A Tryptophan at the Centre: Reading a Designed Binder Round by Round

A tryptophan dominates this site: more of the starting binder's residues gather around it than around any other residue of the target. The target is a DNA polymerase helix-hairpin-helix motif domain-containing protein from Eubacteriales, and the binder is a three-helix minibinder of 69 residues. Every structure and every binding effect described here is computed; none has been measured.

Target sequence: MFPKAHAVAYVMMAWRIAWYKVFYPLEYYCAFFSIRASSFNYDTMCFGKETLENHMKNITMKPKDMQTGRESDTLKDMRIVQEMYARGFEFLPIDLKIAQDVNFQIIDGKIMPALSTIEGLGDKAATAILLATKDGAFLSKDDFKQRTKTSQTVIDKLSEYGILGDIPQSNQLSFI
Starting design: DNEEIYREFVEFIEINRELMPEKDFKLVIEYAVDYLKFMLENYGLDDDVEELVENAIDYLEDVLEELNQ

The two are predicted to dock like this:
Amino acid sequence: MFPKAHAVAYVMMAWRIAWYKVFYPLEYYCAFFSIRASSFNYDTMCFGKETLENHMKNITMKPKDMQTGRESDTLKDMRIVQEMYARGFEFLPIDLKIAQDVNFQIIDGKIMPALSTIEGLGDKAATAILLATKDGAFLSKDDFKQRTKTSQTVIDKLSEYGILGDIPQSNQLSFI
Amino acid sequence: DNEEIYREFVEFIEINRELMPEKDFKLVIEYAVDYLKFMLENYGLDDDVEELVENAIDYLEDVLEELNQ
Repeated sequence: MFPKAHAVAYVMMAWRIAWYKVFYPLEYYCAFFSIRASSFNYDTMCFGKETLENHMKNITMKPKDMQTGRESDTLKDMRIVQEMYARGFEFLPIDLKIAQDVNFQIIDGKIMPALSTIEGLGDKAATAILLATKDGAFLSKDDFKQRTKTSQTVIDKLSEYGILGDIPQSNQLSFI
Repeated sequence: DNEEIYREFVEFIEINRELMPEKDFKLVIEYAVDYLKFMLENYGLDDDVEELVENAIDYLEDVLEELNQ
């Protein structure tokens, strides 16, 4: 049906999407990135224009035949993020109390990325984090690891990004 | 008929030109061209639909060139 839609549908659809992108930009980008969340990368895309463009440069310095398929796909998304930054829109840091597993959200005029966009964190792990967060606050990084079954590499990354806050390494009290 | 559809599209664009600030209209045109090009590269379009999309791109790019002068 859709691939063989009448020619009017194609040209009018392009206009409607473009119009929506101009007049409802946050909703456009939020929906676009949610659909493409598996190719979106929080680590490289959500820490500002300068960080993004540095990562883009690392890819574009290579000839196209030397770029991986993943790098090429990621670059396409990076160009849309670059556009979003150029228009003056921003991401929020991921907040475990609010973030969704696979969908982006509009909060206070900014876009909070989905948990699944964090490198090394797949959809199943993102859903596990979302469900564990609903069951109660995490007492420690060890508690987080046990309840979410995430790798230590990802936990270290979440901690580096401030997503885990100031929780201690273990539940046990100890004297320094 | 694709010739009639193209003519209706052009009339629609010209009406919309009057309904929004020139800056917004220019940006909508730019994004519409981007999406139409994406369709050509990624959709399996019939030859006559492909020709219509190419003609629409050509028209919109001419409009952008005019607005940039």

The tryptophan is the target's W15. In the starting model, the binder's F12, I13 and N16 on helix 1 reach it, as do F25, V28, I29 and A32 on helix 2. Around it the target offers a mostly greasy helical surface, including V8, V11, A14, A18 and V22, with Y10 towards one end. Charge lies close by too: K21, R87 and R36 are positive, E83 negative. The binder's V49 and L52, on helix 3, rest against A7. In each round below, try to guess the effect before reading the answer.

Round 1. What does D24I/A32E do to the starting design, with both replacements on helix 2?
Prediction: the pair is predicted to be strongly deleterious, and the starting design stays the best design so far. D24 had lain against the target's V22 and F23, and A32 against W15. The model places neither new side chain reliably, so their contacts can't be read. One plausible reason is that E32 puts a larger, charged group where a small one met a tryptophan.

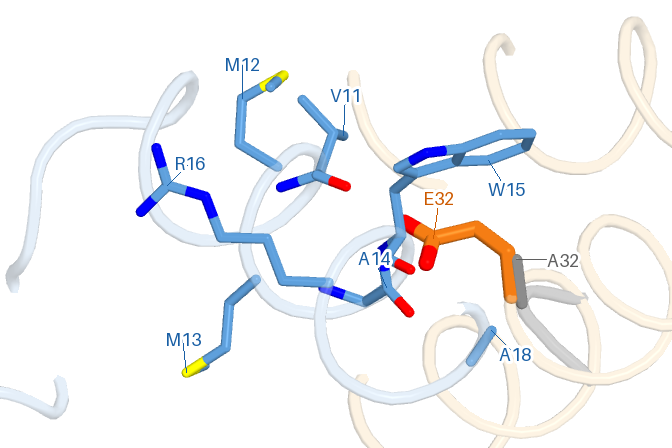
Close-up of A32E laid onto the earlier design's pose, old side chain gray, new one orange, and target residues including W15 and A18 blue. These views use one predicted model apiece and draw its polar contacts as dashes; the text goes by what most predictions agree on, which may be fewer bonds.

Round 2. What does N2F/L27Y do, the first replacement on helix 1 and the second on helix 2?
Prediction: binding is predicted to weaken greatly, so neither change is kept. N2 had no steady contact with the target, while L27 sat against V22. The variant's pose is too uncertain to show what replaces that contact. The tyrosine ring may be too bulky for leucine's place, though N2F could share the blame.

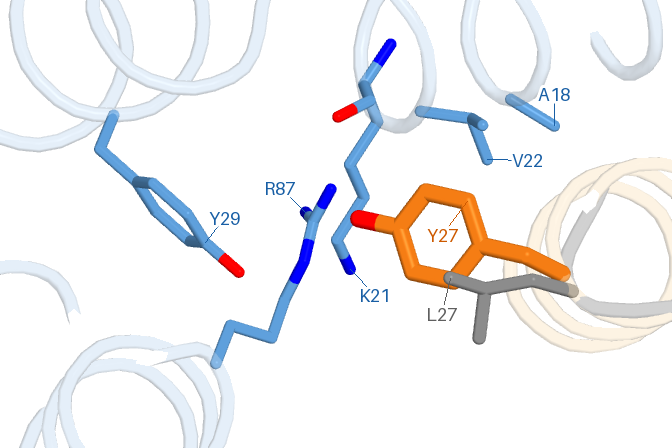
Close-up of L27Y laid onto the earlier design's pose, with target residues including K21, V22 and R87.

Round 3. What about I13L/M39L, one greasy side chain exchanged for another on helix 1 and on helix 2?
Prediction: this too is predicted to be strongly deleterious, and the best design so far is unchanged. L13 still meets W15, and L39 still meets Y10. N16 even gains a hydrogen bond to W15, and the binder's A56 comes up against V11, while Y43 loses its contact with Y10. That single loss hardly accounts for so large a drop; the contacts leave it mostly unexplained.

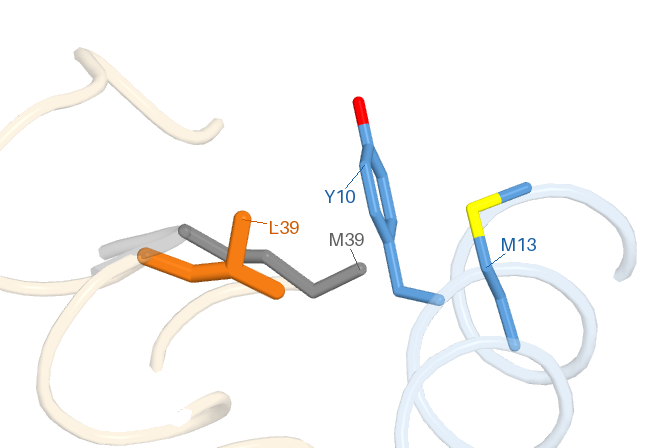
Close-up of M39L with the target's Y10 and M13.

Round 4. What does L27F/V49L/A56G do, with one replacement on helix 2 and two on helix 3?
Prediction: the trio is predicted to weaken binding greatly and is dropped. Before the change, L27 touched V22, V49 touched A7, and A56 made only slight contact with V11. No dependable placement exists for the new side chains. Added bulk at 27 and 49 may fit poorly, but the three effects can't be separated.

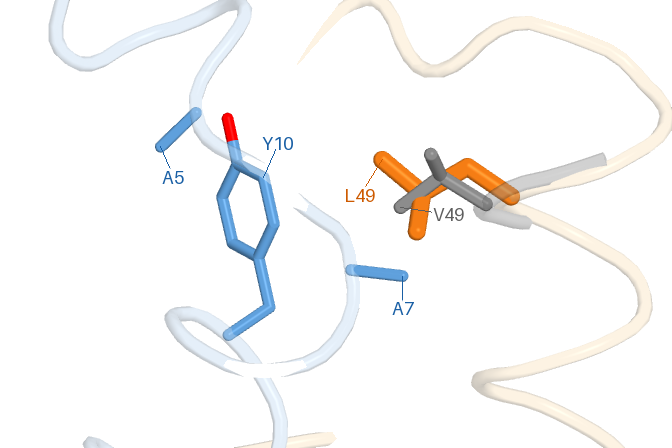
Close-up of V49L laid onto the earlier design's pose, with the target's A5, A7 and Y10.

Round 5. What does N16L/V28S do, swapping polar for greasy on helix 1 and greasy for polar on helix 2?
Prediction: a strongly deleterious effect is predicted, so both residues revert. N16 had met W15; V28 had spanned W15, A18, W19 and V22. The new contacts are unreadable. Serine's polarity suits that greasy patch less well than valine, which may be part of the reason.

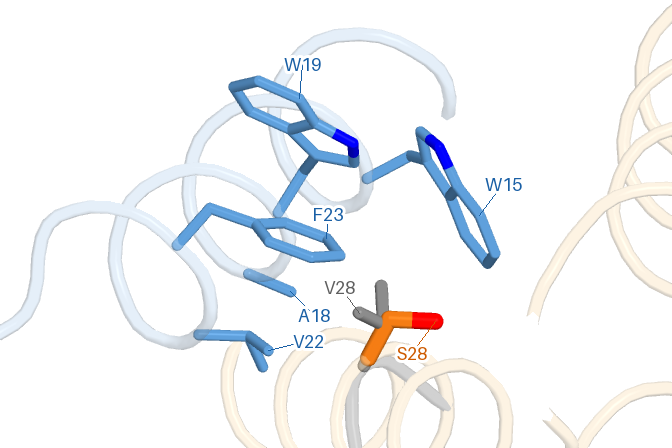
Close-up of V28S laid onto the earlier design's pose, with target residues including W15, A18, W19 and V22.

Round 6. What does I5M/N16F do, with both replacements on helix 1?
Prediction: it is predicted to be strongly deleterious, and the starting design still leads. I5 had rested on V8 and N16 on W15, but the model is unsure where M5 and F16 go. Position 16 has now received two greasy residues, each in a losing pair, which suggests without proving that a polar one belongs there.

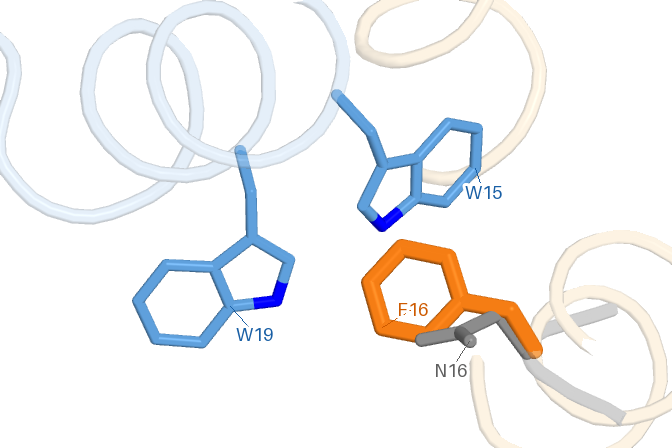
Close-up of N16F laid onto the earlier design's pose, with the target's W15 and W19.

Round 7. What does N16Q/Y35E do, lengthening a polar side chain on helix 1 and trading an aromatic ring for a negative charge on helix 2?
Prediction: the pair is predicted to strengthen binding, and both replacements are carried forward. Q16 keeps the contact with W15, and E35 keeps those with A14 and I17. M39 gains M13, while A32 loses its firm contact with W15. These shifts explain little. A negative charge in the neighbourhood of the target's R36 may help, but neither change was tested alone.

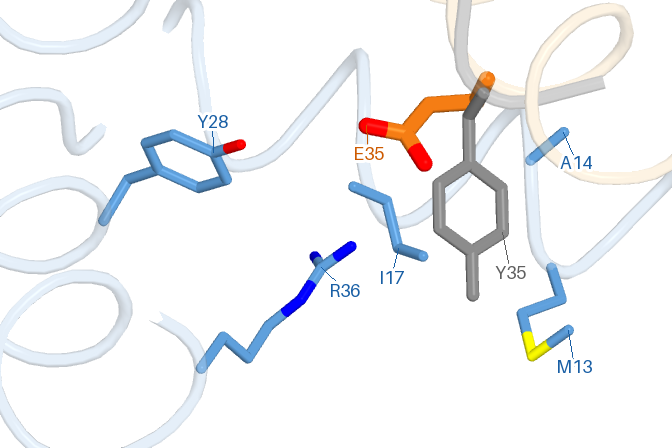
Close-up of Y35E with target residues including A14, I17, Y28 and R36.

Round 8. What does A32I/Y43I/L52M do to this new best design so far, changing helix 2, the loop after it and helix 3?
Prediction: binding is predicted to weaken greatly, and all three are discarded. A32 had only grazed A14, W15 and A18; Y43 had met Y10, and L52 had met A7 and V11. None of the replacements settles into a trustworthy position. Isoleucine may be too large for alanine's spot, though the other two changes could matter as much.

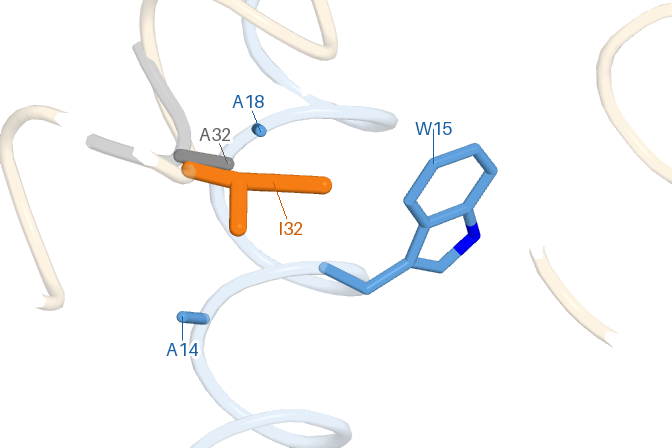
Close-up of A32I with the target's A14, W15 and A18.

Round 9. What does V28F/Y43M do, with one replacement on helix 2 and one in the loop?
Prediction: the result is predicted to be strongly deleterious, so V28 and Y43 stay. F28 keeps W15, A18 and W19 but loses V22, while M43 still meets Y10. The whole binder shifts: F9 moves from V11 to W15, F12 loses M12, I13 loses W15, and Q16 gains contact and a hydrogen bond with W19. The larger ring at 28 may be what disturbs the fit.

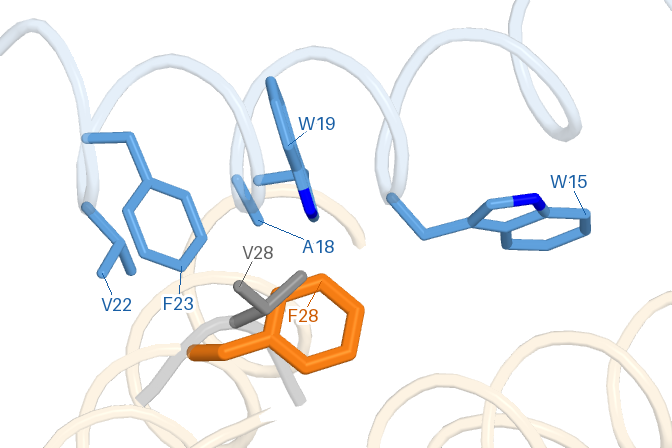
Close-up of V28F with target residues including W15, A18, W19 and V22.

Round 10. What does I29L/D46Q do, on helix 2 and in the loop before helix 3?
Prediction: it is predicted to be deleterious, though less severely than the round before, and is not kept. L29 still touches W15. D46 had hydrogen-bonded to the backbone of the target's M1 and F2; Q46 only brushes F2. Elsewhere, A32 regains W15 and N42 gains a hydrogen bond to K76, while Y31 loses E83. The lost hydrogen bonds are a reasonable explanation, with I29L's share unknown.

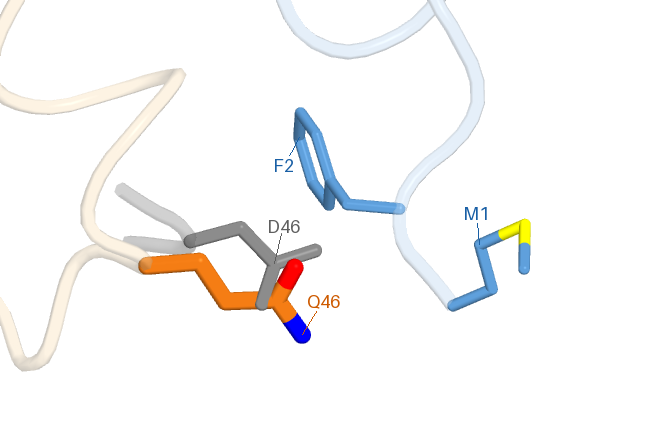
Close-up of D46Q with the target's M1 and F2.

Round 11. What does F9M/V28Q do, with replacements on helices 1 and 2?
Prediction: the pair is predicted to weaken binding, and the best design so far stands. M9 keeps V11. Q28 gains a hydrogen bond to the backbone of W15 but loses V22, and L52 loses V11. Q16 gains a hydrogen bond to W15, and A32 touches W15 again. A polar side chain may sit poorly on this greasy patch, even with its new hydrogen bond.

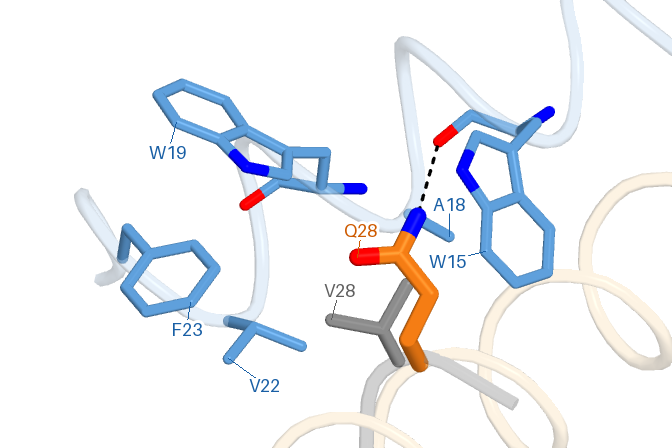
Close-up of V28Q with target residues including W15, A18, W19 and V22.

Round 12. What does V28A/Y31F do, trimming one helix 2 side chain and removing a hydroxyl from another?
Prediction: this is predicted to be beneficial, and both replacements join the best design so far. A28 keeps only W15, giving up A18, W19 and V22. F31 keeps Y31's contacts with A18, K21, V22 and E83 and adds R87; M20 gains W19, and D24 gains V22. Phenylalanine's less polar ring may suit this surface better, but the pair's gain can't be assigned to either member.

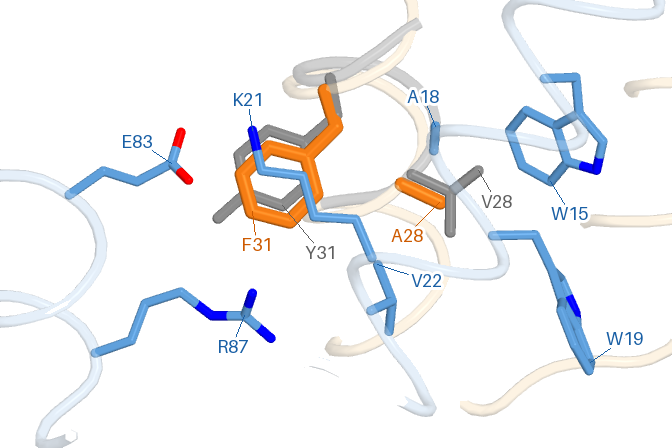
Close-up of Y31F and V28A with target residues including W15, A18, K21, V22 and R87.

Round 13. What does V49T/N55D do, with both replacements on helix 3?
Prediction: the effect is predicted to be neutral, so the design is left as it was. T49 holds the same contacts as V49, with A7 and Y10. Position 55 has no steady contact before or after, and I5 gains K4. Threonine is close to valine in size, which fits the lack of change.

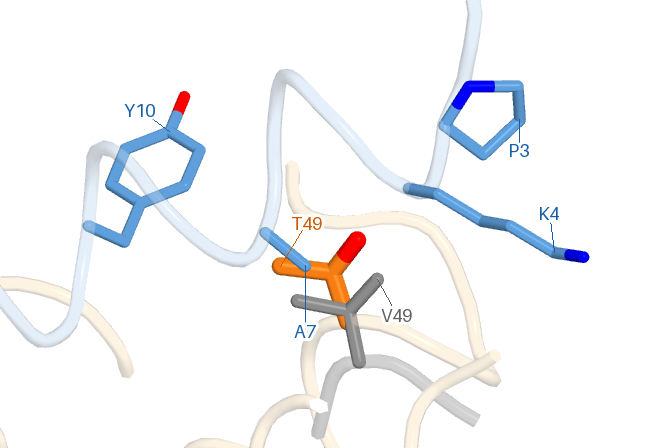
Close-up of V49T with the target's P3, K4, A7 and Y10.

Round 14. What does D34Q/N42D/V49T do, with two replacements on helix 2 and one on helix 3?
Prediction: the trio is predicted to strengthen binding, and all three are carried forward. D34 had put a negative charge near the target's E83; Q34 instead hydrogen-bonds to both K21 and E83. Position 42 makes no steady contact either way, and T49 keeps Y10 but not A7. E35 now forms a salt bridge with R36, and F38 reaches I80. Relief of the like-charge clash at 34 is the likeliest reason, though the changes came together.

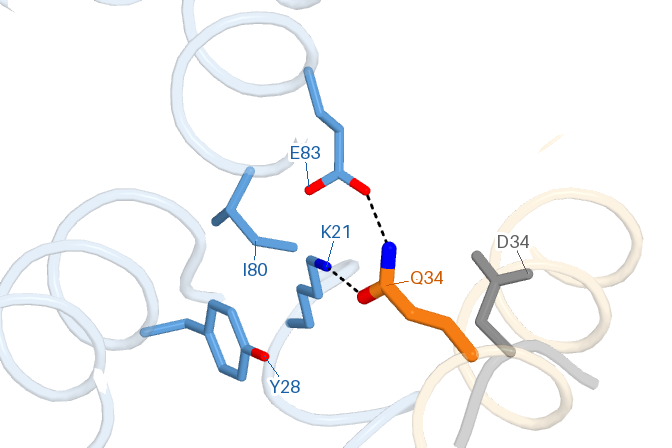
Close-up of D34Q with the target's K21, Y28, I80 and E83.

Round 15. What does I5V/F31R do, shortening a side chain on helix 1 and putting a positive charge on helix 2?
Prediction: it is predicted to be strongly deleterious, so I5 and F31 are retained. I5 had met V8, and F31 had met A18, K21, V22, E83 and R87. The new placements can't be trusted. Arginine would bring positive charge near K21 and R87, a likely source of repulsion, although I5V may contribute.

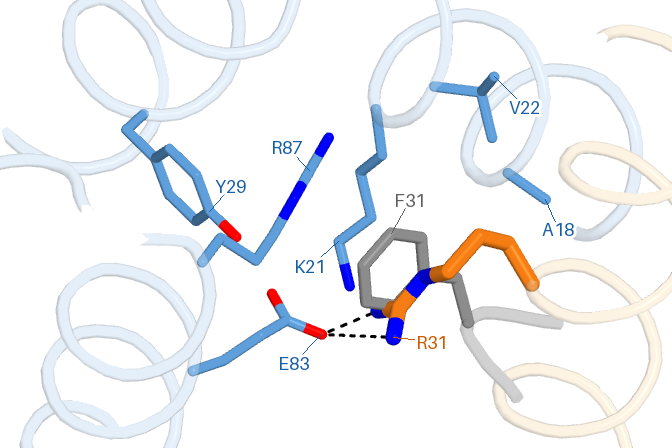
Close-up of F31R with target residues including K21, V22, E83 and R87.

Round 16. What does F31D/E35I do, moving a negative charge from one helix 2 position to another?
Prediction: binding is predicted to weaken greatly, and neither replacement is kept. D31 forms salt bridges with K21 and R87 but sits near the like-charged E83 and loses V22. I35 keeps A14 and I17 and adds A18, but gives up E35's hydrogen bond to Y28 and salt bridge with R36. A32 loses W15, Q34 its hydrogen bond to E83, and F38 its contact with I80. The new salt bridges apparently don't make up for the losses.

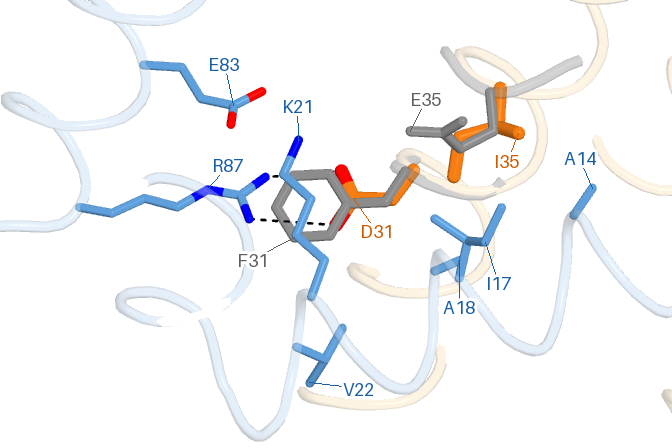
Close-up of F31D and E35I with target residues including I17, K21, V22, E83 and R87.

The overall best is therefore the design from round 14, carrying N16Q/Y35E, V28A/Y31F and D34Q/N42D/V49T. It is predicted to bind far more strongly than the starting design, and its modelled interface is a confident one.

Final design: DNEEIYREFVEFIEIQRELMPEKDFKLAIEFAVQELKFMLEDYGLDDDTEELVENAIDYLEDVLEELNQ

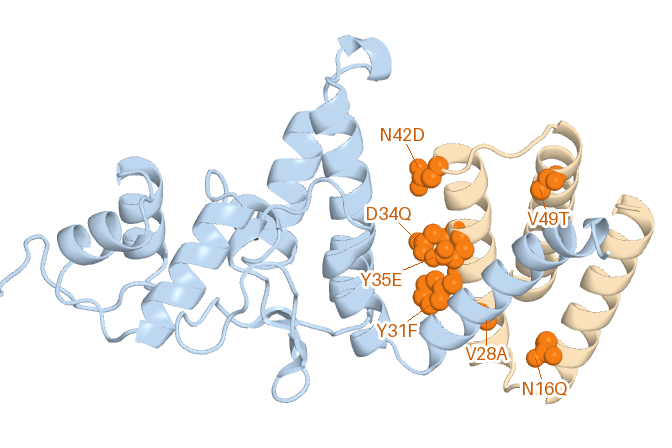
The whole final complex, target pale blue and binder pale orange, with the side chains that differ from the start shown as orange spheres.

What does this target want from a binder? The predictions favor a greasy core around W15, built from F12, I13, F25, A28 and I29, with F9 on V11 and I5 on V8. Position 28 seems to want something small and nonpolar: alanine appears in a winning pair, while serine, phenylalanine and glutamine all appear in losing ones. Position 32 also looks best left as alanine. Position 16, beside W15, seems to prefer a polar side chain, with glutamine favored over leucine or phenylalanine.

At position 31 the predictions favor an uncharged aromatic ring, phenylalanine above all, and disfavor arginine and aspartate. Position 35 appears to suit glutamate, which can pair with R36, and position 34 a neutral, polar glutamine between K21 and E83. Leucine at 27 is safer than a larger ring. Towards the edge, M39, Y43 and L45 cover Y10, T49 touches it too, and D46 is worth keeping for its hydrogen bonds near the start of the target chain.

What should be avoided is extra bulk at 27, 28 or 32, charge at 31, and negative charge at 34 facing E83. Even mild swaps such as I13L/M39L can be costly in the model for reasons its contacts don't reveal. Since every replacement was tried alongside at least one other, these remain leanings for single positions, not proofs.